The starting design is an antibody Fv that has no reliably modeled position on its target, a (2Fe-2S) ferredoxin domain-containing protein from Myxococcota. All structures and binding outcomes here are predictions from modeled complexes, not measurements.

Target: MAAMTERKRFQILVCDGPSCGITHESETLVEHIEGRLDKEAALQGRAECAALTCFGRCDEGPNLMIRELAPGEDGSTEPDFDLLYGVRGLYLGVDQAKVDRVLDSHVAKDEAVEAWVESYE

Starting design: VH: QVQLQQSGPELVKPGVSVKISCKASGYDFTRHSIYWVKQRPGQGLEWIGWIRPNTGATKYNEKFKGKATLTADTSSSTASMQLSSLTSEDSAVYFCARRGFVGLDYWGQGTSVTVSS VL: DIVLTQSPASLAVSLGQRATISCRASESLSYKTNSFVNWYQQKPGQPPKLLIYRASKLESGIPARFSGSGSRTDFTLTINPVEADDVATYYCQQSYMGPRTFGSGTKLEIK

A model of the two together, with the target as the first chain:
């Protein structure tokens, strides 16, 4: 049973709206994320990157969200926004260094970066 | 419960500065941006800017650059806005508000600033 | 800046009837399947209160008699049935592009 413990799979959502989403910096971040997911053993099979229309937080961006995928869930498509409400995984104003920390901790180790992750409680 | 308590009304002369405080309680102050909003009679609501308390990062509506300065003190859970070089156009009620996931979910009671000769 | 024009500027509605408030944007507020319009209620002497987010989603604790609809540039807040507690000014607000802007406001009164 312990050997059968499956690692969580995550979706990495990047805002792609015209004012906050895939800007030139957001596009660079997406390329960086996808490169690491494709090449690093600690991240392979752990996450899928998808675009999300907009969190409504564009002026606090660039923004990304980490959420846990259900077993068998396709992480390559935009989820219903209602699934995101209250999920503890939103990171605002990220740069490459922050993205790397989030990938290494929240995705690779299932440990949210407590100092940065938004709280809704 | 989440509460934002603002400082009291200000009656001041043109040309001076004022500082409005917004003390947060009932949540982790470092985890939410604080937005500032101006309301003049007949003018509706205008966004001034926001501050992210954990980093001190700010963003301003261009209209308010040079007018408003936003700060936050995490040890006292207090956000502040300084308004400089006051004119009659600055007479308004000013609100602080917490940014939730989808909108501004908790608001202070408002601080009236009256600039008179 | 995106301009939000509300109509009417004021309206008087009998208790139990429907109130309909319009918000028109100078540019589309929609991207893919979502529209980035919030509605706020401000009762006299109080700060604004969030009612509706993303054009049509009801904020927690808000009665189901409030609803929102619309897309692109045309959005509507509906209150049905109107109750005495609904005397307030209602603002639409966009957070889609540029500086956040609010609508001009619509004052609701009971006649």
């Amino acid at each position: 049973m312990a050997a059968m413990t499956e690692r969580k799979r995550f979706q990495i959502l990047v805002c792609d709206g015209p004012s906050c989403g895939i800007t030139h910096e957001s596009e660079t971040l997406v390329e960086h994320i996808e490169g690491r997911l494709d090449k690093e053993a600690a991240l392979q099979g752990r996450a899928e990157c998808a675009a999300l229309t907009c969190f409504g937080r564009c002026d606090e961006g660039p923004n990304l969200m980490i959420r846990e995928l259900a077993p068998g869930e396709d992480g390559s498509t935009e989820p219903d926004f209602d699934l995101l409400y209250g999920v503890r995984g939103l990171y605002l104003g990220v740069d490459q260094a922050k993205v790397d920390r989030v990938l290494d901790s929240h995705v690779a180790k299932d440990e949210a970066v407590e100092a940065w992750v938004e709280s809704y409680e | 419960q989440v509460q934002l308590q603002q400082s009291g009304p200000e009656l001041v002369k043109p040309g001076v500065s004022v500082k409005i405080s917004c003390k947060a309680s009932g949540y982790d102050f470092t985890r939410h941006s604080i937005y500032w909003v101006k309301q003049r009679p007949g003018q509706g609501l205008e966004w001034i800017g926001w501050i992210r308390p954990n980093t001190g990062a700010t963003k301003y509506n261009e209209k308010f650059k040079g007018k408003a300065t936003l700060t936050a003190d995490t040890s006292s859970s207090t956000a502040s806005m300084q308004l400089s070089s006051l004119t009659s156009e600055d007479s308004a009620v000013y609100f602080c508000a917490r940014r939730g996931f989808v909108g501004l979910d908790y608001w202070g009671q408002g601080t009236s600033v009256t600039v008179s000769s | 800046d995106i301009v939000l024009t509300q109509s009417p500027a004021s309206l008087a509605v009998s208790l139990g009837q429907r109130a309909t408030i319009s918000c028109r944007a100078s540019e589309s507020l929609s991207y893919k399947t979502n529209s980035f319009v919030n509605w706020y209620q401000q009762k006299p002497g109080q700060p604004p209160k969030l009612l509706i987010y993303r054009a049509s989603k009801l904020e927690s604790g808000i009665p189901a008699r409030f609803s929102g609809s619309g897309s692109r540039t045309d959005f509507t807040l509906t209150i049905n049935p109107v109750e005495a507690d609904d005397v307030a000014t209602y603002y639409c607000q966009q957070s889609y592009m540029g500086p956040r802007t609010f609508g001009s406001g619509t004052k609701l009164e009971i006649k």

H: and L: mark the binder's heavy and light chains, and unprefixed residues belong to the target. Numbering runs sequentially along each chain.

## Variant 1: CDR-H2 and CDR-L2

H:W50R/L:R54W ranks lower than the start. It trades an aromatic ring for a positive charge in one loop and does the reverse in another. Neither design settles into a pose, so contacts cannot explain the difference.

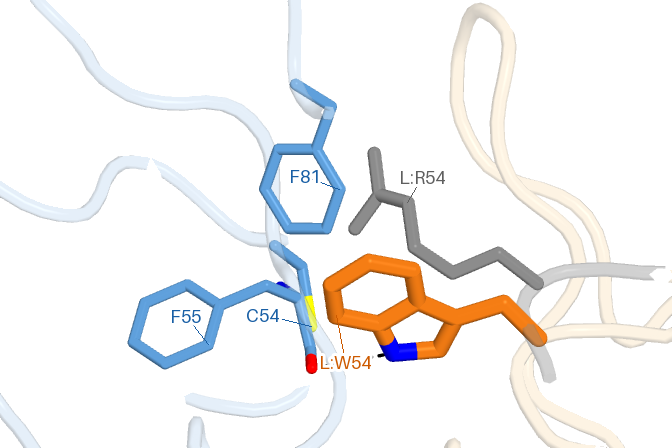
L:R54W near C54, F55 and F81, with the old side chain gray, the new one orange and target residues blue. Each close-up shows one of several predicted models, with close polar atoms joined by dashes; the description keeps to bonds found in a majority of the models.

## Variant 2: CDR-H1 and CDR-L3

H:S33D/H:Y35Q/L:S95G is predicted to bind worse than the start. Adding an acid and removing a ring and a serine side chain leaves the placement uncertain.

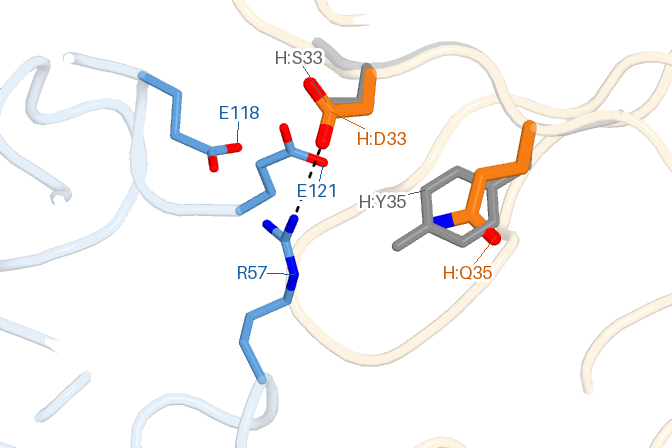
H:S33D/H:Y35Q near R57, E118 and E121, with the old binder laid onto the new pose.

## Variant 3: Two tyrosines

With H:Y35F/L:Y31F, predicted affinity decreases. Both rings lose their hydrogen-bonding hydroxyls, but there is still no dependable interface to interpret.

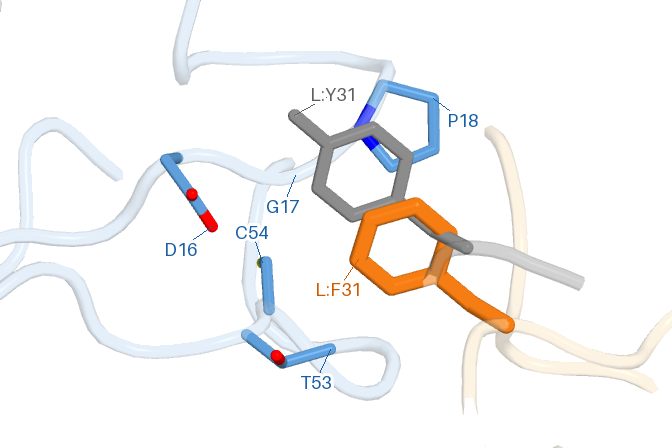
L:Y31F near D16, G17, P18, T53 and C54.

## Variant 4: CDR-L3

L:S95N is predicted to bind far more tightly and becomes the best design so far. A defined pose appears, with H:F101 among hydrophobic target side chains and other loop residues along C54 to E60. The asparagine itself only grazes G56, too little to explain the gain, so it may act by shaping its loop.

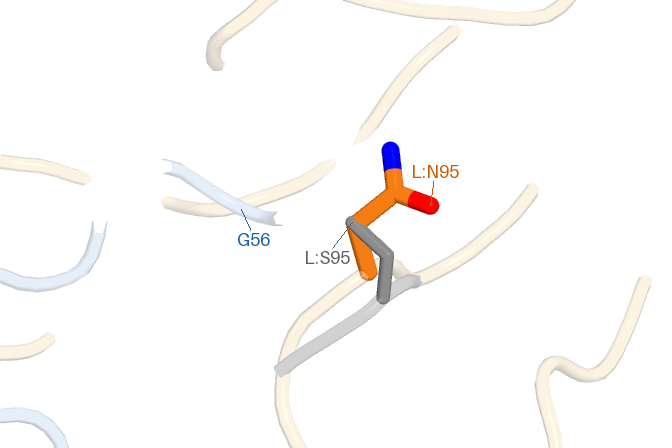
L:S95N beside G56.

## Variant 5: A light-chain glycine

Adding L:G98A makes the design rank lower. The glycine brushes S19, whereas the alanine brushes D59. Elsewhere, L:R100 gains a hydrogen bond to the G56 backbone, but H:Y35 loses its bond to D59, and packing on E118 and F81 is reduced. The methyl group may shift the fit unfavorably.

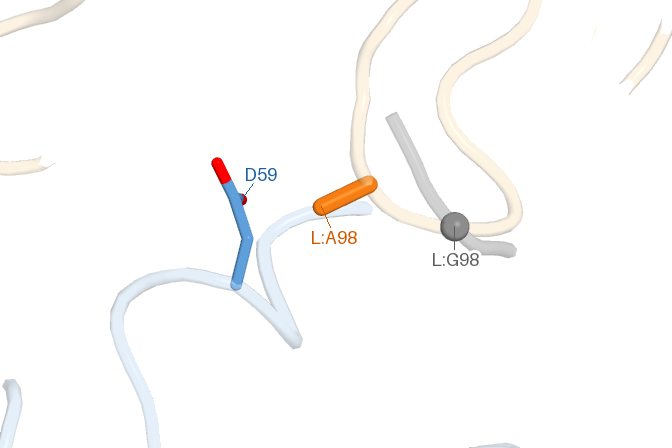
L:G98A beside D59.

## Variant 6: CDR-H2 and CDR-H3

H:N54R/H:F101Y is predicted to bind far more weakly, and the pose is lost. In the best design so far, H:N54 hydrogen-bonds to the A115 backbone, and H:F101 nestles among F55, M65, F81, L84, Y85, L90 and Y120. Either a long cation near R88 or a hydroxyl in that largely nonpolar pocket could be responsible.

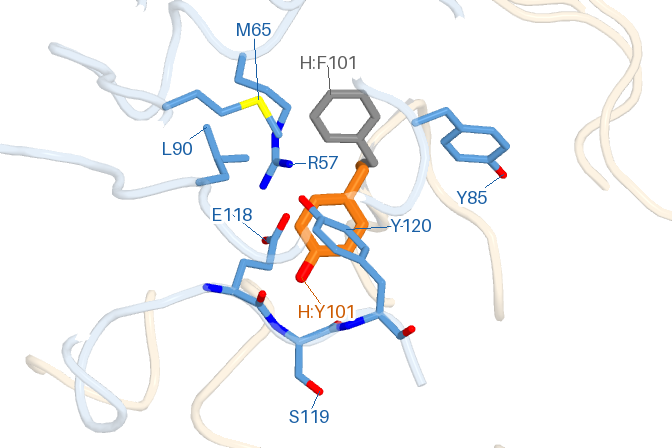
H:F101Y near M65, Y85, L90 and Y120, with the variant laid onto the earlier design's pose.

## Variant 7: Two CDR-L3 positions

L:Y96F/L:R100S leaves predicted affinity essentially unchanged and is not kept. L:F96 still rests on P18 and adds C54, but the backbone hydrogen bond to S19 goes. L:S100 gives up the arginine's salt bridge with D59. New links from H:K59 to the D59 backbone and from H:R99 to E60 may compensate.

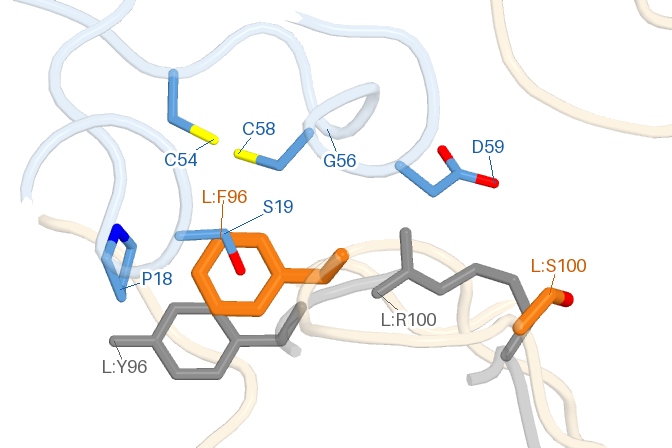
L:Y96F/L:R100S near P18, S19, C54 and D59.

## Variant 8: CDR-H1 and CDR-H2

H:S33K/H:R52H ranks far lower, with no reliable pose. It replaces two partners of E60: H:S33 hydrogen-bonds to that residue, and H:R52 to its backbone. Lysine complements the acid's charge but may be too long here, while histidine may not reach as arginine does.

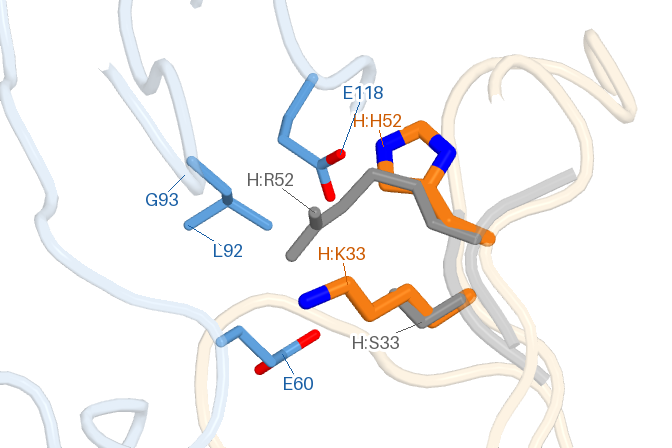
H:S33K/H:R52H near E60, L92 and E118.

## Variant 9: CDR-H3 and CDR-L1

Predicted affinity falls sharply with H:G100Y/H:V102L/L:K32T, and the placement becomes uncertain. Beforehand, the H:G100 backbone bonds to R57, H:V102 lies against F81 and Y85, and L:K32 forms a salt bridge with D16. Crowding around H:F101 and loss of the charge pair are both plausible causes.

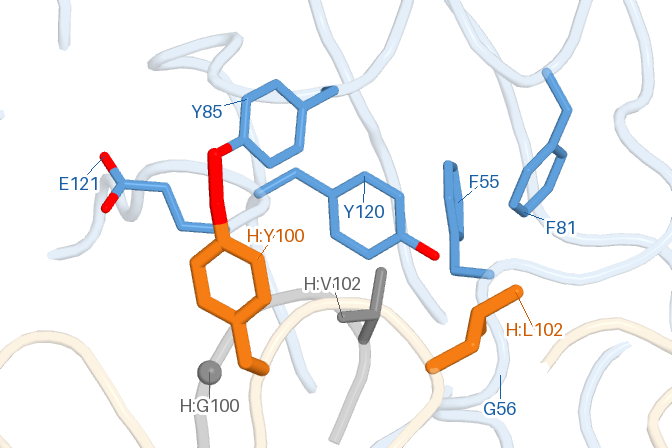
H:G100Y/H:V102L near F55, F81, Y85 and Y120.

## Variant 10: Two arginines

H:R99W/L:R54E is predicted to bind much worse and also loses the pose. H:R99 bonds to the G56 backbone and lies against R57 despite their like charges, while L:R54 bonds to the C54 backbone and contacts F81. Tryptophan may be too bulky, and glutamate cannot donate arginine's hydrogen bonds.

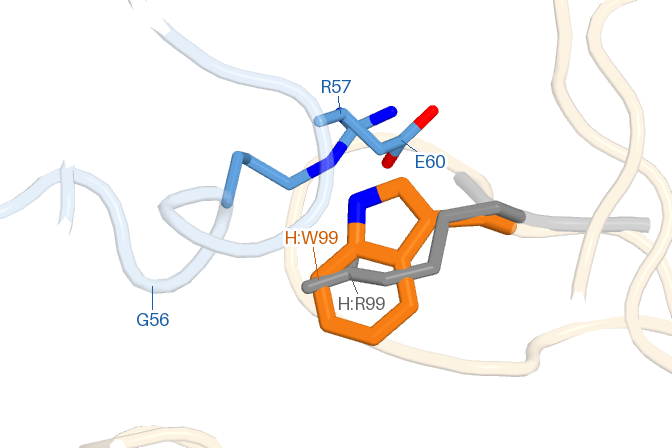
H:R99W near G56, R57 and E60, with the variant laid onto the earlier design's pose.

## Variant 11: CDR-L1 and CDR-L3

L:F36N/L:G98A is predicted to bind better, and both substitutions join L:S95N in the best design so far. L:F36 simply rests on C54 and G56, whereas L:N36 hydrogen-bonds to the C54 backbone and contacts F55. L:N34 also gains a bond to that backbone, though H:Y35 and L:Y31 each lose a hydrogen bond. L:A98, like the glycine, only skims S19.

Since L:G98A alone ranks lower, L:F36N is the likely source of the gain. An exposed loop backbone seems better served by a small amide than by a ring.

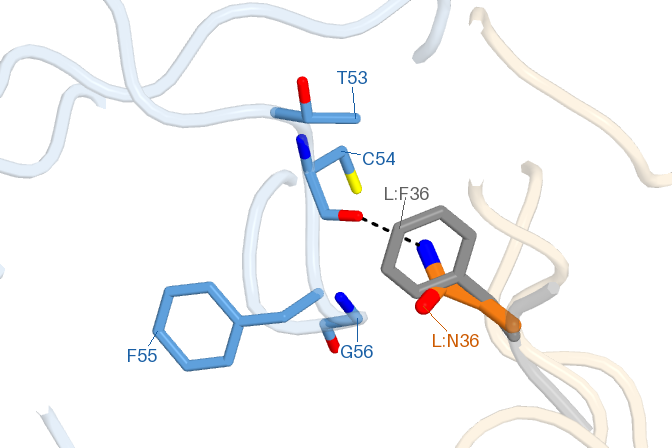
L:F36N near T53, C54, F55 and G56.

## Variant 12: Both CDR3 loops and the framework

With H:R99S/L:Y53E/L:P99H, predicted affinity increases, and all three substitutions are carried forward. H:S99 hydrogen-bonds to R57, replacing an arginine that bonded to the G56 backbone but put two positive charges together. Framework residue L:E53 keeps the tyrosine's packing on Y85 and adds a hydrogen bond to it. Neither proline nor histidine at L:99 makes steady target contact.

H:Y35 also regains its bond to D59, and the H:F101 backbone gains one to R57. Relief of charge repulsion is a plausible explanation, but no substitution is isolated.

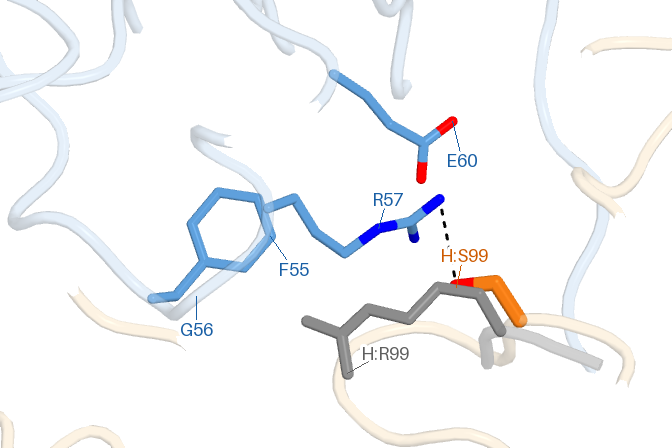
H:R99S near F55, G56, R57 and E60.

## Variant 13: The CDR-H3 serine

H:S99Y is predicted to bind more weakly. The ring lies against R57 but loses the serine's hydrogen bond, and L:N95 loses its bond to the G56 backbone. Taken with the arginine and tryptophan variants, this suggests that H:99 suits a small polar side chain.

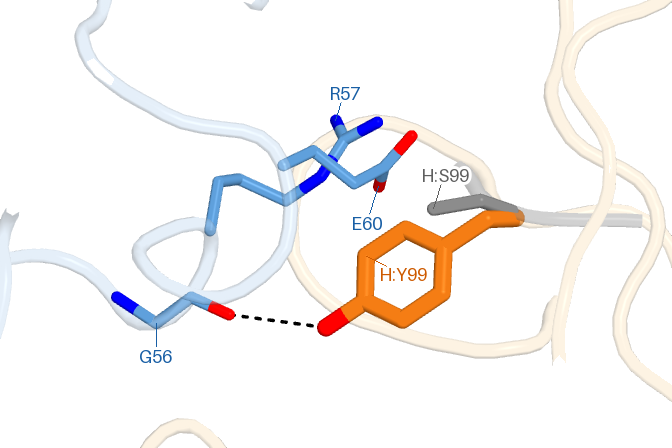
H:S99Y near G56, R57 and E60.

## Variant 14: Two heavy-chain rings

H:Y35A/H:F101Y ranks far lower. H:Y35 packs against and hydrogen-bonds to both D59 and E60, while alanine makes no steady contact. H:Y101 stays in the pocket, missing only L90 among the phenylalanine's partners. The contacts point more toward H:Y35A, although both variants containing H:F101Y fare poorly.

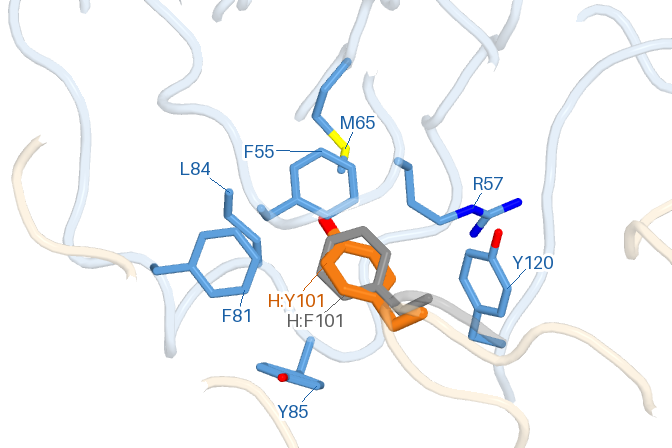
H:F101Y among F55, M65, F81, L84, Y85 and Y120.

## Variant 15: CDR-H3 and CDR-L1

H:F101L/L:N36R lowers predicted affinity. Leucine remains in the pocket but no longer reaches M65 or L90. L:R36 touches C54 without the asparagine's backbone hydrogen bond or F55 contact, and H:Y35 loses its bond to D59. Poorer pocket filling and lost hydrogen bonds may both contribute.

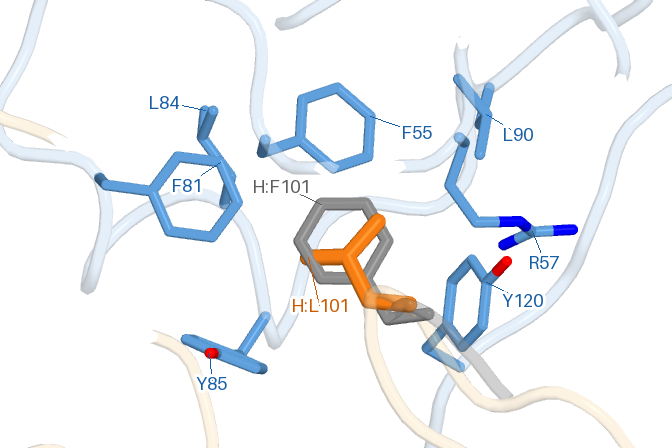
H:F101L among F55, F81, L84, Y85, L90 and Y120.

## Variant 16: CDR-H3, CDR-L1 and the framework

H:G100D/L:Y31Q/L:E53N is predicted to bind worse. H:D100 keeps the backbone bond to R57 but forms no salt bridge with it. L:Q31 still bonds to D16 and reaches T53 and the C54 backbone, but gives up the ring's packing on D16, G17 and P18. L:N53 keeps the bond to Y85 without the packing, and L:K32 switches its salt bridge from D16 to E78. The added polar contacts apparently do not repay the lost packing.

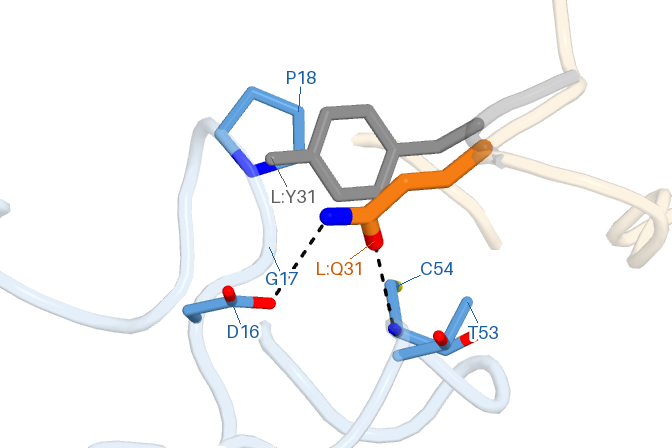
L:Y31Q near D16, G17, P18, T53 and C54.

## What the predictions favor

The best design overall is variant 12, carrying H:R99S/L:F36N/L:Y53E/L:S95N/L:G98A/L:P99H. It ranks far higher than the start, and its modeled interface is moderately confident.

Final design: VH: QVQLQQSGPELVKPGVSVKISCKASGYDFTRHSIYWVKQRPGQGLEWIGWIRPNTGATKYNEKFKGKATLTADTSSSTASMQLSSLTSEDSAVYFCARSGFVGLDYWGQGTSVTVSS VL: DIVLTQSPASLAVSLGQRATISCRASESLSYKTNSNVNWYQQKPGQPPKLLIERASKLESGIPARFSGSGSRTDFTLTINPVEADDVATYYCQQNYMAHRTFGSGTKLEIK

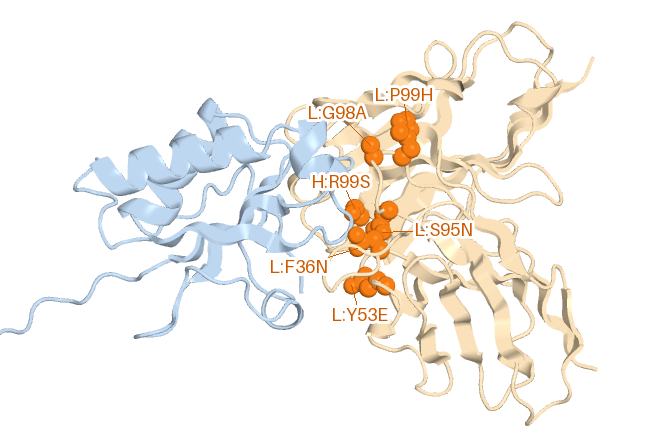
The whole final complex, with the target pale blue, the binder pale orange and side chains that differ from the start as orange spheres.

The predictions favor phenylalanine at H:101, filling the pocket of F55, M65, F81, L84, Y85, L90 and Y120. Along the target's C54 to R57 stretch, they favor small polar partners: L:N36 and L:N95 for the backbone, and H:S99 for R57. The acidic pair D59 and E60 is met by hydrogen-bond donors H:S33, H:Y35 and H:W50, and by cations H:R52 and L:R100, although the last appears replaceable.

Around this core, L:Y31 covers D16 to P18 and L:E53 bonds to Y85. Salt bridges join L:K32 to D16, L:R54 to D82 and H:R31 to E114.

The predictions discourage large side chains at H:99, H:100 and L:36, replacing H:F101, and removing the tyrosines at H:35 and L:31. Most of these warnings come from combined substitutions, so they are less certain for any single position.